Biochemist: The target is glutaredoxin, with this sequence: MFRIYGKEGCGSCQKLIMVMELLGKEYDYLILGDDFTEDEFEEKFPNKTLLPQVEYDGKYIGNGNETVQYLKEHRIF

The starting binder is a nanobody: QVQLVESGGGLVQTGDSLRLSCAASGRTSTLIAMGWFRQAPGKERELVAAIRTSSGSTYYADFAKGRFTISRDNAKNMLYLRMSSLKPEDTAVYYCAATRRSSGPGSPSVYRYWGQGTQVTVSS

This is the structural model for those sequences.
Amino acid sequence: MFRIYGKEGCGSCQKLIMVMELLGKEYDYLILGDDFTEDEFEEKFPNKTLLPQVEYDGKYIGNGNETVQYLKEHRIF
Amino acid sequence: QVQLVESGGGLVQTGDSLRLSCAASGRTSTLIAMGWFRQAPGKERELVAAIRTSSGSTYYADFAKGRFTISRDNAKNMLYLRMSSLKPEDTAVYYCAATRRSSGPGSPSVYRYWGQGTQVTVSS
Repeated sequence: MFRIYGKEGCGSCQKLIMVMELLGKEYDYLILGDDFTEDEFEEKFPNKTLLPQVEYDGKYIGNGNETVQYLKEHRIF
Repeated sequence: QVQLVESGGGLVQTGDSLRLSCAASGRTSTLIAMGWFRQAPGKERELVAAIRTSSGSTYYADFAKGRFTISRDNAKNMLYLRMSSLKPEDTAVYYCAATRRSSGPGSPSVYRYWGQGTQVTVSS
């Protein structure tokens, strides 16, 4: 299960969501202010400033671009 | 946050049609799927229909196929359920629901946001 940490109005988040939808991947889309706070984000992803940030089964994958690369390397395209 | 308010329920006769509406407000642009669920007295809440917000792809429970149509107006943030050929067994409280999860659209547990429900009663 992918968990995607983003916010409303995040263009990079929307681009990742479109990729996930195209590939038919299951995910949980978490929104800053609704699902997590800034403090919770910093605690979970220390020194990460970009959105989105992505986990798979609790394991850190990367930001939006790094997640697309991860999907490519695992022959998911 | 997201708020959902249903309307359009009521008392109708067997064979009638009825359209349910759900007004969504708040951070609606982040929603991945919306759906209609129903609950008859003494029964568990069950999927009627769901729609993915990006693609418009729809999913229907078997009892709804051919009789019910889910649709969404993105500009108005409205979700609709058109019900036709209504039967007494369709009597239930109908709930609008929404989620930011892509998996399990038929399970109530996937949906985070719920309306208060609207009663539909179909008399014989």

All the structures and binding effects we discuss are computed predictions, which only experiments could confirm. What does R27G, in the binder's CDR1 loop, do?

Structural biologist: The mutant scores below the starting design. Binder Arg27 lies against target Glu8 and Asp34, forms a salt bridge with Asp34 and hydrogen-bonds to the target's Leu32 backbone. Glycine keeps only a glancing contact with Glu8, and binder Gln1 also loses its hydrogen bond to Asp34. Removing a positive side chain from this acidic patch probably accounts for the drop. The starting design remains the current lead.

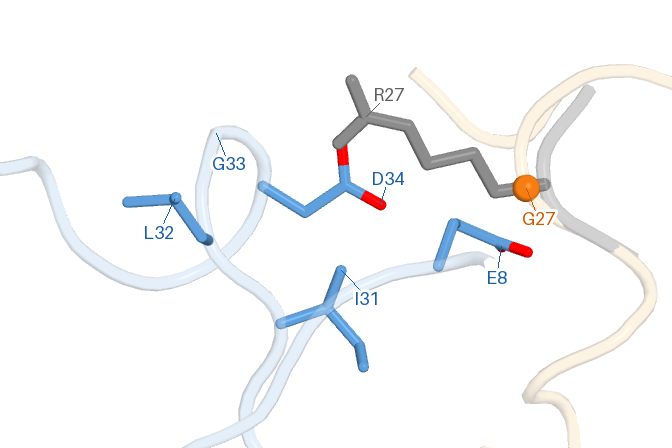
R27G is shown with the old side chain in gray, the new residue in orange, and target Glu8, Ile31, Leu32, Gly33 and Asp34 in blue. Only one of the repeated predictions is pictured each time, with dashes for its possible hydrogen bonds; the text goes by what most predictions agree on, which may be fewer bonds.

Biochemist: What about T30V, in the same loop?

Structural biologist: Predicted affinity decreases sharply. Binder Thr30 rests against target Glu8 and Ile31, and with valine the nanobody cannot be placed reliably. Valine is about the same size but has a methyl in place of the hydroxyl, so polarity may matter here.

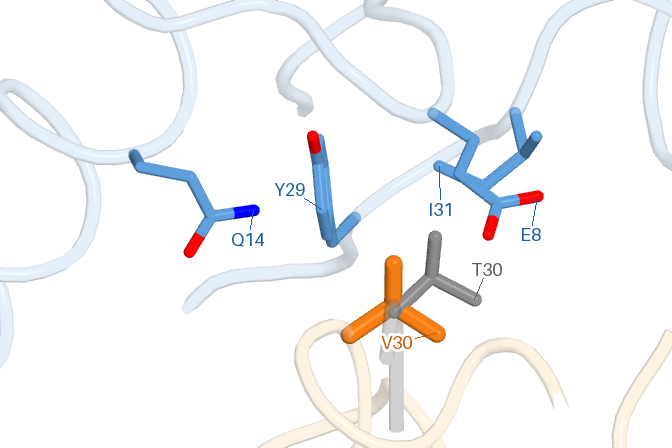
T30V is shown with target Glu8, Gln14, Tyr29 and Ile31.

Biochemist: And S29Y, next door?

Structural biologist: The predicted effect is negative. Binder Ser29 hydrogen-bonds to target Glu8. Tyrosine also has a hydroxyl, but carries it much farther out on a bulky ring, perhaps too far for that bond. The mutant's binding geometry is too uncertain to check this.

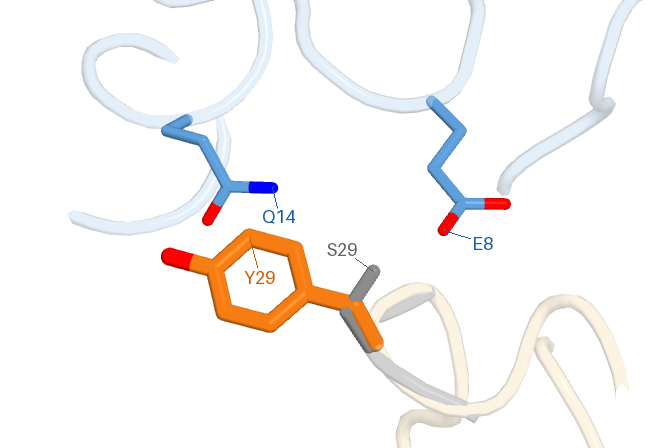
S29Y appears beside target Glu8 and Gln14.

Biochemist: How does R100G, in CDR3, fare?

Structural biologist: It scores far below the current lead. Binder Arg100 makes a backbone-to-backbone hydrogen bond with target Tyr29, lies along Tyr29, Ile31 and Asp34, and forms salt bridges with Asp34 and Asp35. No dependable complex emerges with glycine, which removes both the charge and the contact surface and may also loosen the backbone.

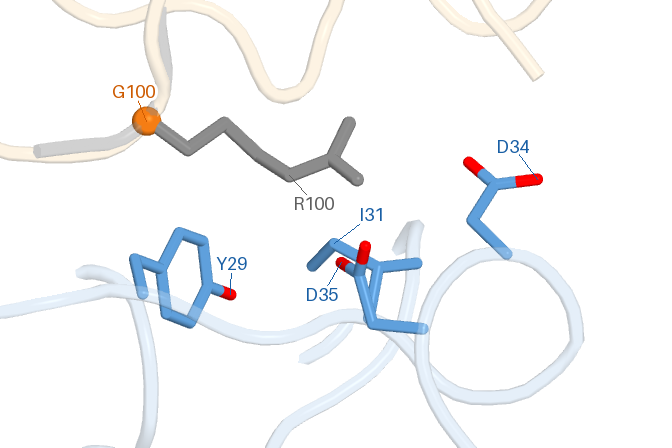
R100G is drawn with target Tyr29, Ile31, Asp34 and Asp35.

Biochemist: What happens with R100I?

Structural biologist: The predicted effect is strongly negative, and the binding arrangement is unresolved. Isoleucine offers hydrophobic bulk but cannot form salt bridges with the target's aspartates. That suggests the position needs arginine's reach or charge, beyond simply being filled.

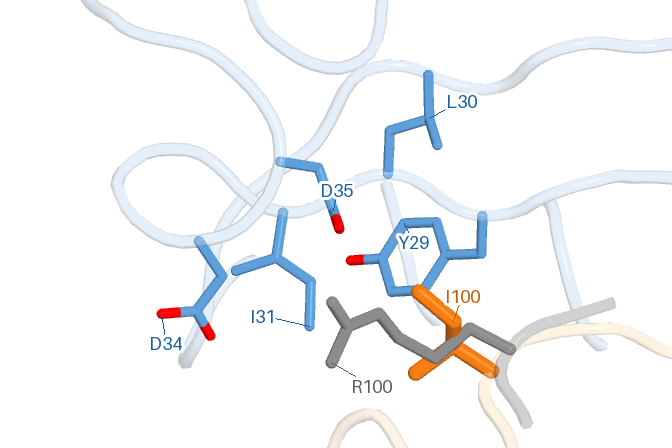
R100I is shown with target Tyr29, Leu30, Ile31, Asp34 and Asp35.

Biochemist: Farther along CDR3, what does S102F do?

Structural biologist: It is inferior to the current lead by the score. The hydroxyl of binder Ser102 hydrogen-bonds to the backbone of target Lys25 and Tyr27. Phenylalanine touches both residues and keeps the main-chain pairing with Tyr27, but cannot make the hydroxyl's bonds. Binder Ser54 gains a hydrogen bond to target Glu21, while binder Arg27, Ile32 and Arg101 give up contacts. A small polar group seems to suit this strand edge better than a ring.

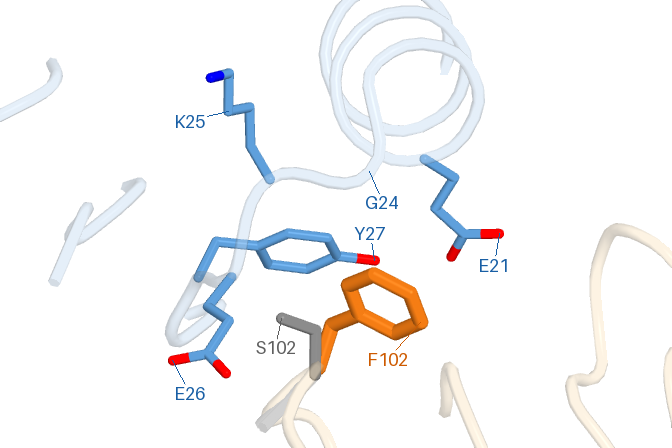
S102F appears with target Glu21, Gly24, Lys25, Glu26 and Tyr27.

Biochemist: Back in CDR1, how about T30S?

Structural biologist: Predicted affinity decreases greatly, with no trustworthy placement of the nanobody. Serine keeps threonine's hydroxyl but lacks its methyl. Taken with valine, this suggests that both groups are needed, which would suit a position between the target's charged Glu8 and nonpolar Ile31.

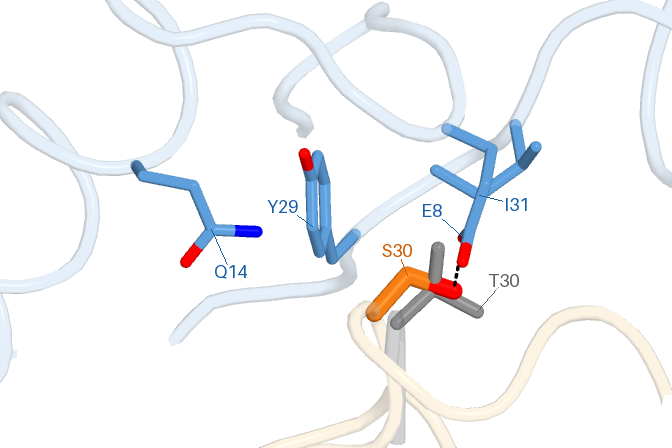
T30S is drawn with target Glu8, Gln14, Tyr29 and Ile31.

Biochemist: What is the result for G56D, in CDR2?

Structural biologist: It scores above the starting design and becomes the current lead. Neither glycine nor aspartate makes lasting contact with the target. Nearby, binder Ser54 gains a hydrogen bond to Glu21 on a target helix, while binder Arg27 loses its bond to the target's Leu32 backbone. Replacing a flexible glycine might settle CDR2, but the same shifts accompany S102F, so they are not a sufficient explanation.

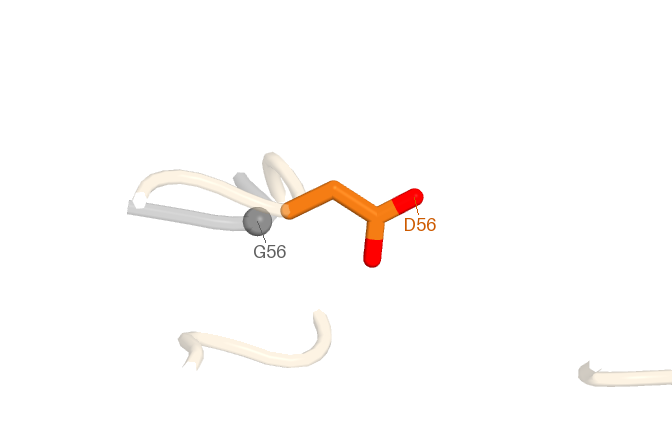
G56D is shown with no target residue near enough to draw.

Biochemist: With Asp56 in place, what does P105I do in CDR3?

Structural biologist: The predicted effect is positive, so the current lead now carries G56D and P105I. Binder position 105 has no stable target contact before or after, and the contacts do not explain the gain. Removing proline's backbone constraint could change the shapes the loop prefers.

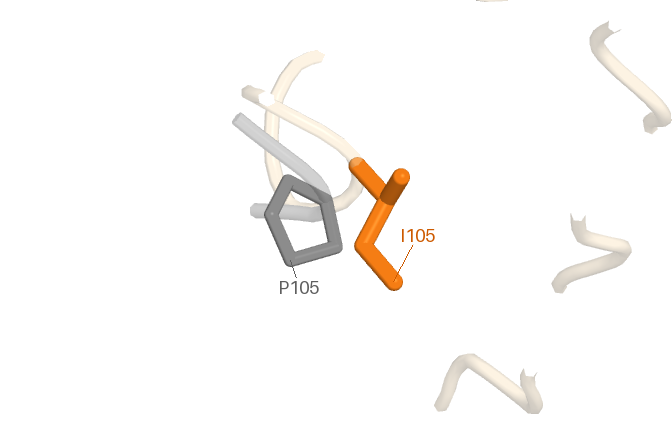
P105I is shown with no target residue within drawing range.

Biochemist: And S55L, in CDR2?

Structural biologist: It scores about level with the current lead. Binder Ser55 has no consistent partner, whereas leucine reaches target Met18, a reasonable hydrophobic match. However, binder Ser54 loses its hydrogen bond to target Glu21, and binder Arg100 no longer fits closely against target Asp34. The changes may cancel, and the mutation is not kept.

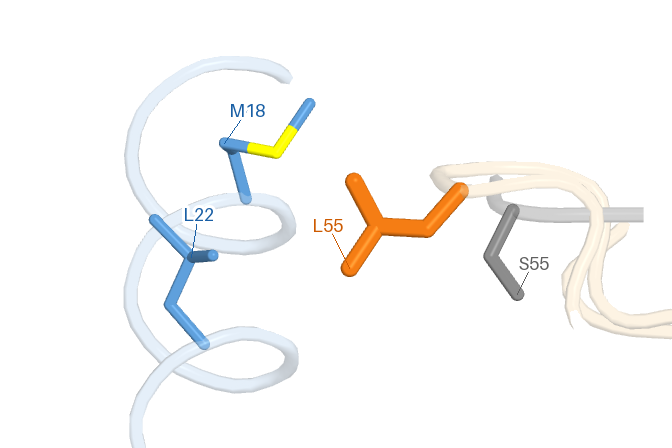
S55L appears beside target Met18 and Leu22.

Biochemist: What about V110A, in CDR3?

Structural biologist: Predicted affinity is essentially unchanged. Neither valine nor the smaller alanine engages the target steadily, so trimming this side chain seems to cost little. Binder Val110 stays.

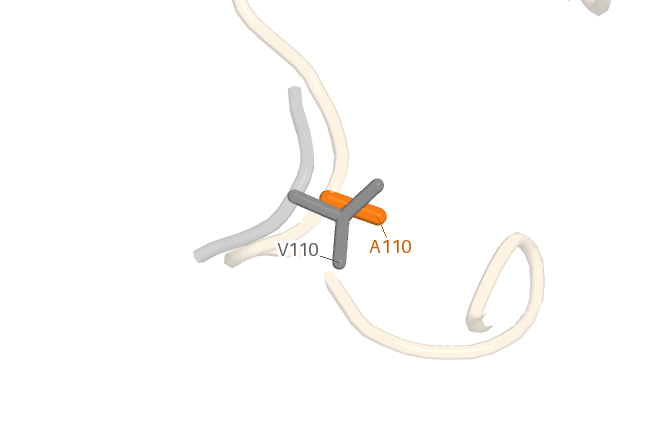
V110A is shown with no target residue close enough to include.

Biochemist: And its neighbor, S109K?

Structural biologist: The predicted effect is roughly neutral, and binder Ser109 stays too. Like serine, lysine finds no regular partner on the target. Although the site is acidic, extra positive charge at this position appears to add nothing.

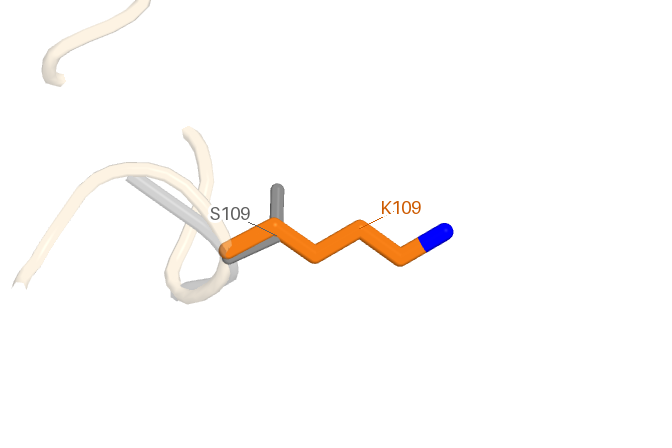
S109K is shown with no target residue near enough to draw.

Biochemist: How does T30I do in CDR1?

Structural biologist: It is far inferior by the score, and the model settles on no reliable complex. Isoleucine might seem a match for target Ile31, but it is larger than threonine and puts only hydrocarbon beside target Glu8. As with valine, the missing hydroxyl is a plausible cause.

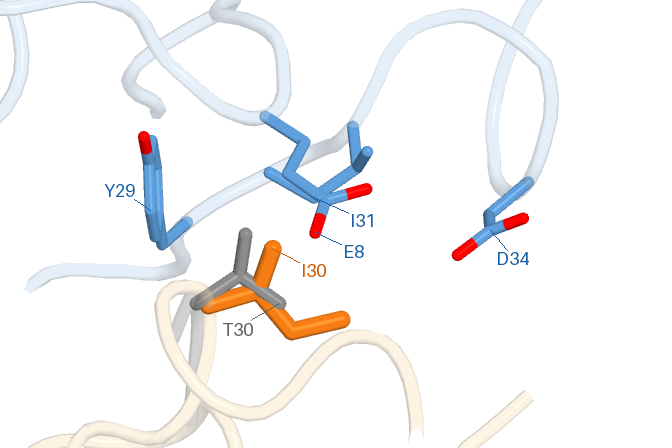
T30I is drawn with target Glu8, Tyr29, Ile31 and Asp34.

Biochemist: What does A33I, also in CDR1, do?

Structural biologist: Predicted affinity increases, and the mutation joins G56D and P105I in the current lead. Binder residue 33 holds no persistent target contact in either form, so the effect is probably indirect, perhaps through bulk that supports the loops. Binder Ser29 recovers its hydrogen bond to target Glu8, which is absent from the preceding lead, and binder Ser103 gains one to target Glu26. Binder Arg101 now touches target Met1 but loses its salt bridge with Asp28.

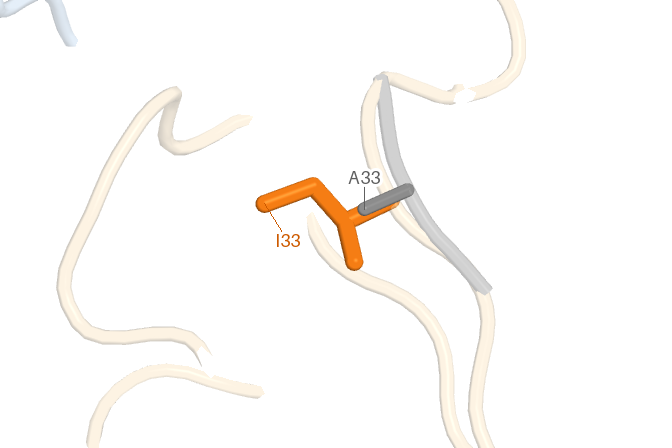
A33I is shown with no target residue within drawing range.

Biochemist: On that background, what about S102Y in CDR3?

Structural biologist: It scores far below the current lead. Tyrosine keeps the main-chain pairing and close contact with target Tyr27, but the bond from serine's hydroxyl to that backbone disappears. Binder Arg52 also loses its salt bridge to target Glu21, binder Ser54 stops resting against that glutamate, and binder Arg101 leaves target Met1. As with phenylalanine, a large ring here seems to disturb contacts well beyond its own position.

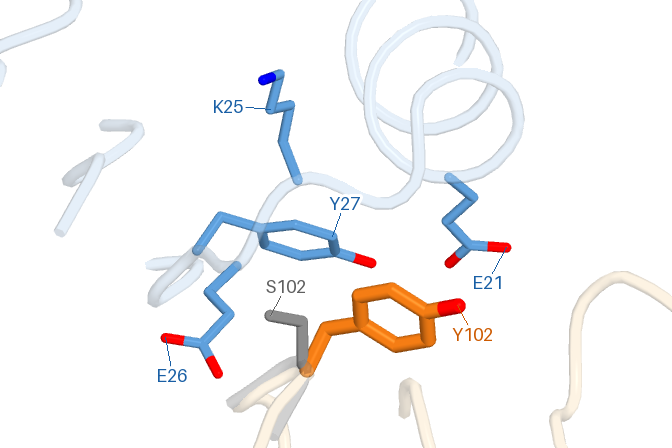
S102Y appears with target Glu21, Lys25, Glu26 and Tyr27.

Biochemist: What does T30I do now that the binder has Ile33?

Structural biologist: The predicted effect is again strongly negative, with no credible binding arrangement. The nearby change evidently does not make isoleucine a substitute for threonine against target Glu8 and Ile31.

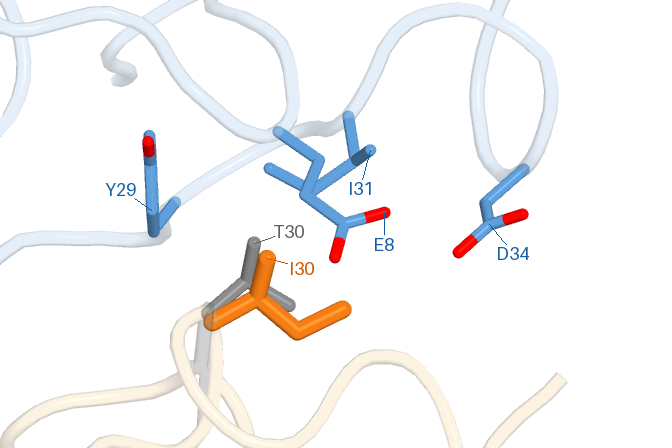
T30I is shown alongside target Glu8, Tyr29, Ile31 and Asp34.

Biochemist: How about R100S, in CDR3?

Structural biologist: Predicted affinity decreases steeply, and the nanobody's placement is uncertain. Serine is polar, but it is uncharged and presumably too short to lie along target Tyr29 and Ile31 and reach Asp34 and Asp35. Glycine, isoleucine and serine all point to a need for a long, positive side chain.

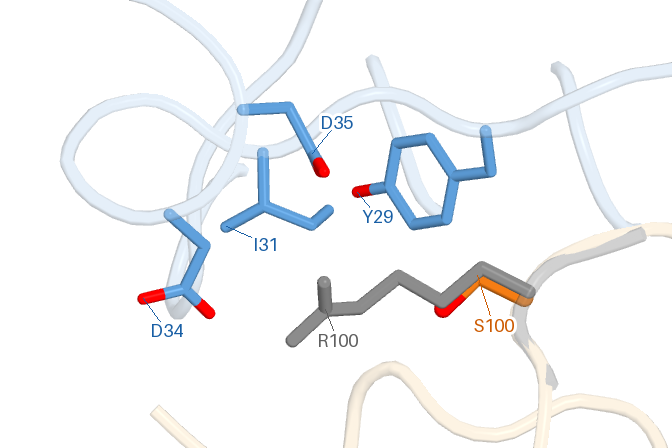
R100S is drawn with target Tyr29, Ile31, Asp34 and Asp35.

Biochemist: And S103R, in the same loop?

Structural biologist: It is inferior by the score, so the current lead stands. Binder Ser103 touches and hydrogen-bonds to target Glu26. Arginine forms a salt bridge there and a hydrogen bond to the target's Gly24 backbone, and binder Arg101 regains its salt bridge with target Asp28. Against that, Arg101 loses target Met1, and binder Ser29 loses its bond to target Glu8. These contacts do not clearly explain the decline, though exposed salt bridges often repay little of the cost of immobilizing and desolvating a long side chain.

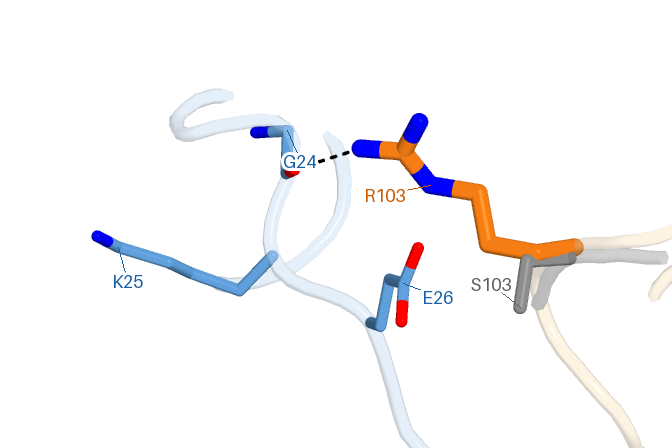
S103R appears with target Gly24, Lys25 and Glu26.

Biochemist: Which design is best overall?

Structural biologist: The one carrying G56D, P105I and A33I, which scores far above the start. Its sequence is: QVQLVESGGGLVQTGDSLRLSCAASGRTSTLIIMGWFRQAPGKERELVAAIRTSSDSTYYADFAKGRFTISRDNAKNMLYLRMSSLKPEDTAVYYCAATRRSSGIGSPSVYRYWGQGTQVTVSS

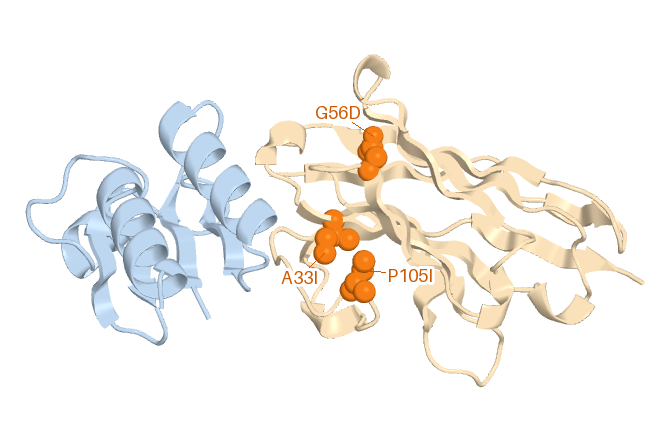
The whole final complex shows the target in pale blue, the binder in pale orange, and the side chains that differ from the start as orange spheres.

Biochemist: So what does this target want from a binder?

Structural biologist: The predictions favor a CDR3 that pairs with the edge of a target strand, through the backbones of binder Arg100 and Ser102 opposite target Tyr29 and Tyr27. They also favor precisely placed positive charge, with binder Arg100 at target Asp34 and Asp35, and binder Arg27 at Asp34. Binder Arg52 and Arg112 add salt bridges to target Glu21 and Asp35, respectively, and binder Ile32 gives target Tyr27 and Tyr29 a hydrophobic partner, although no mutant tests those positions.

Around these anchors, the predictions favor small polar binder residues: Ser29 and especially Thr30 at target Glu8, Ser102 at the strand edge, and Ser103 at target Glu26. They argue against removing binder Arg27 or Arg100, replacing Thr30 even conservatively, putting aromatic rings at 29 or 102, or adding arginine at 103 just because an acid is nearby. The predicted gains come from keeping those contact residues and changing loop positions that make no steady contact with the target, here to Ile33, Asp56 and Ile105.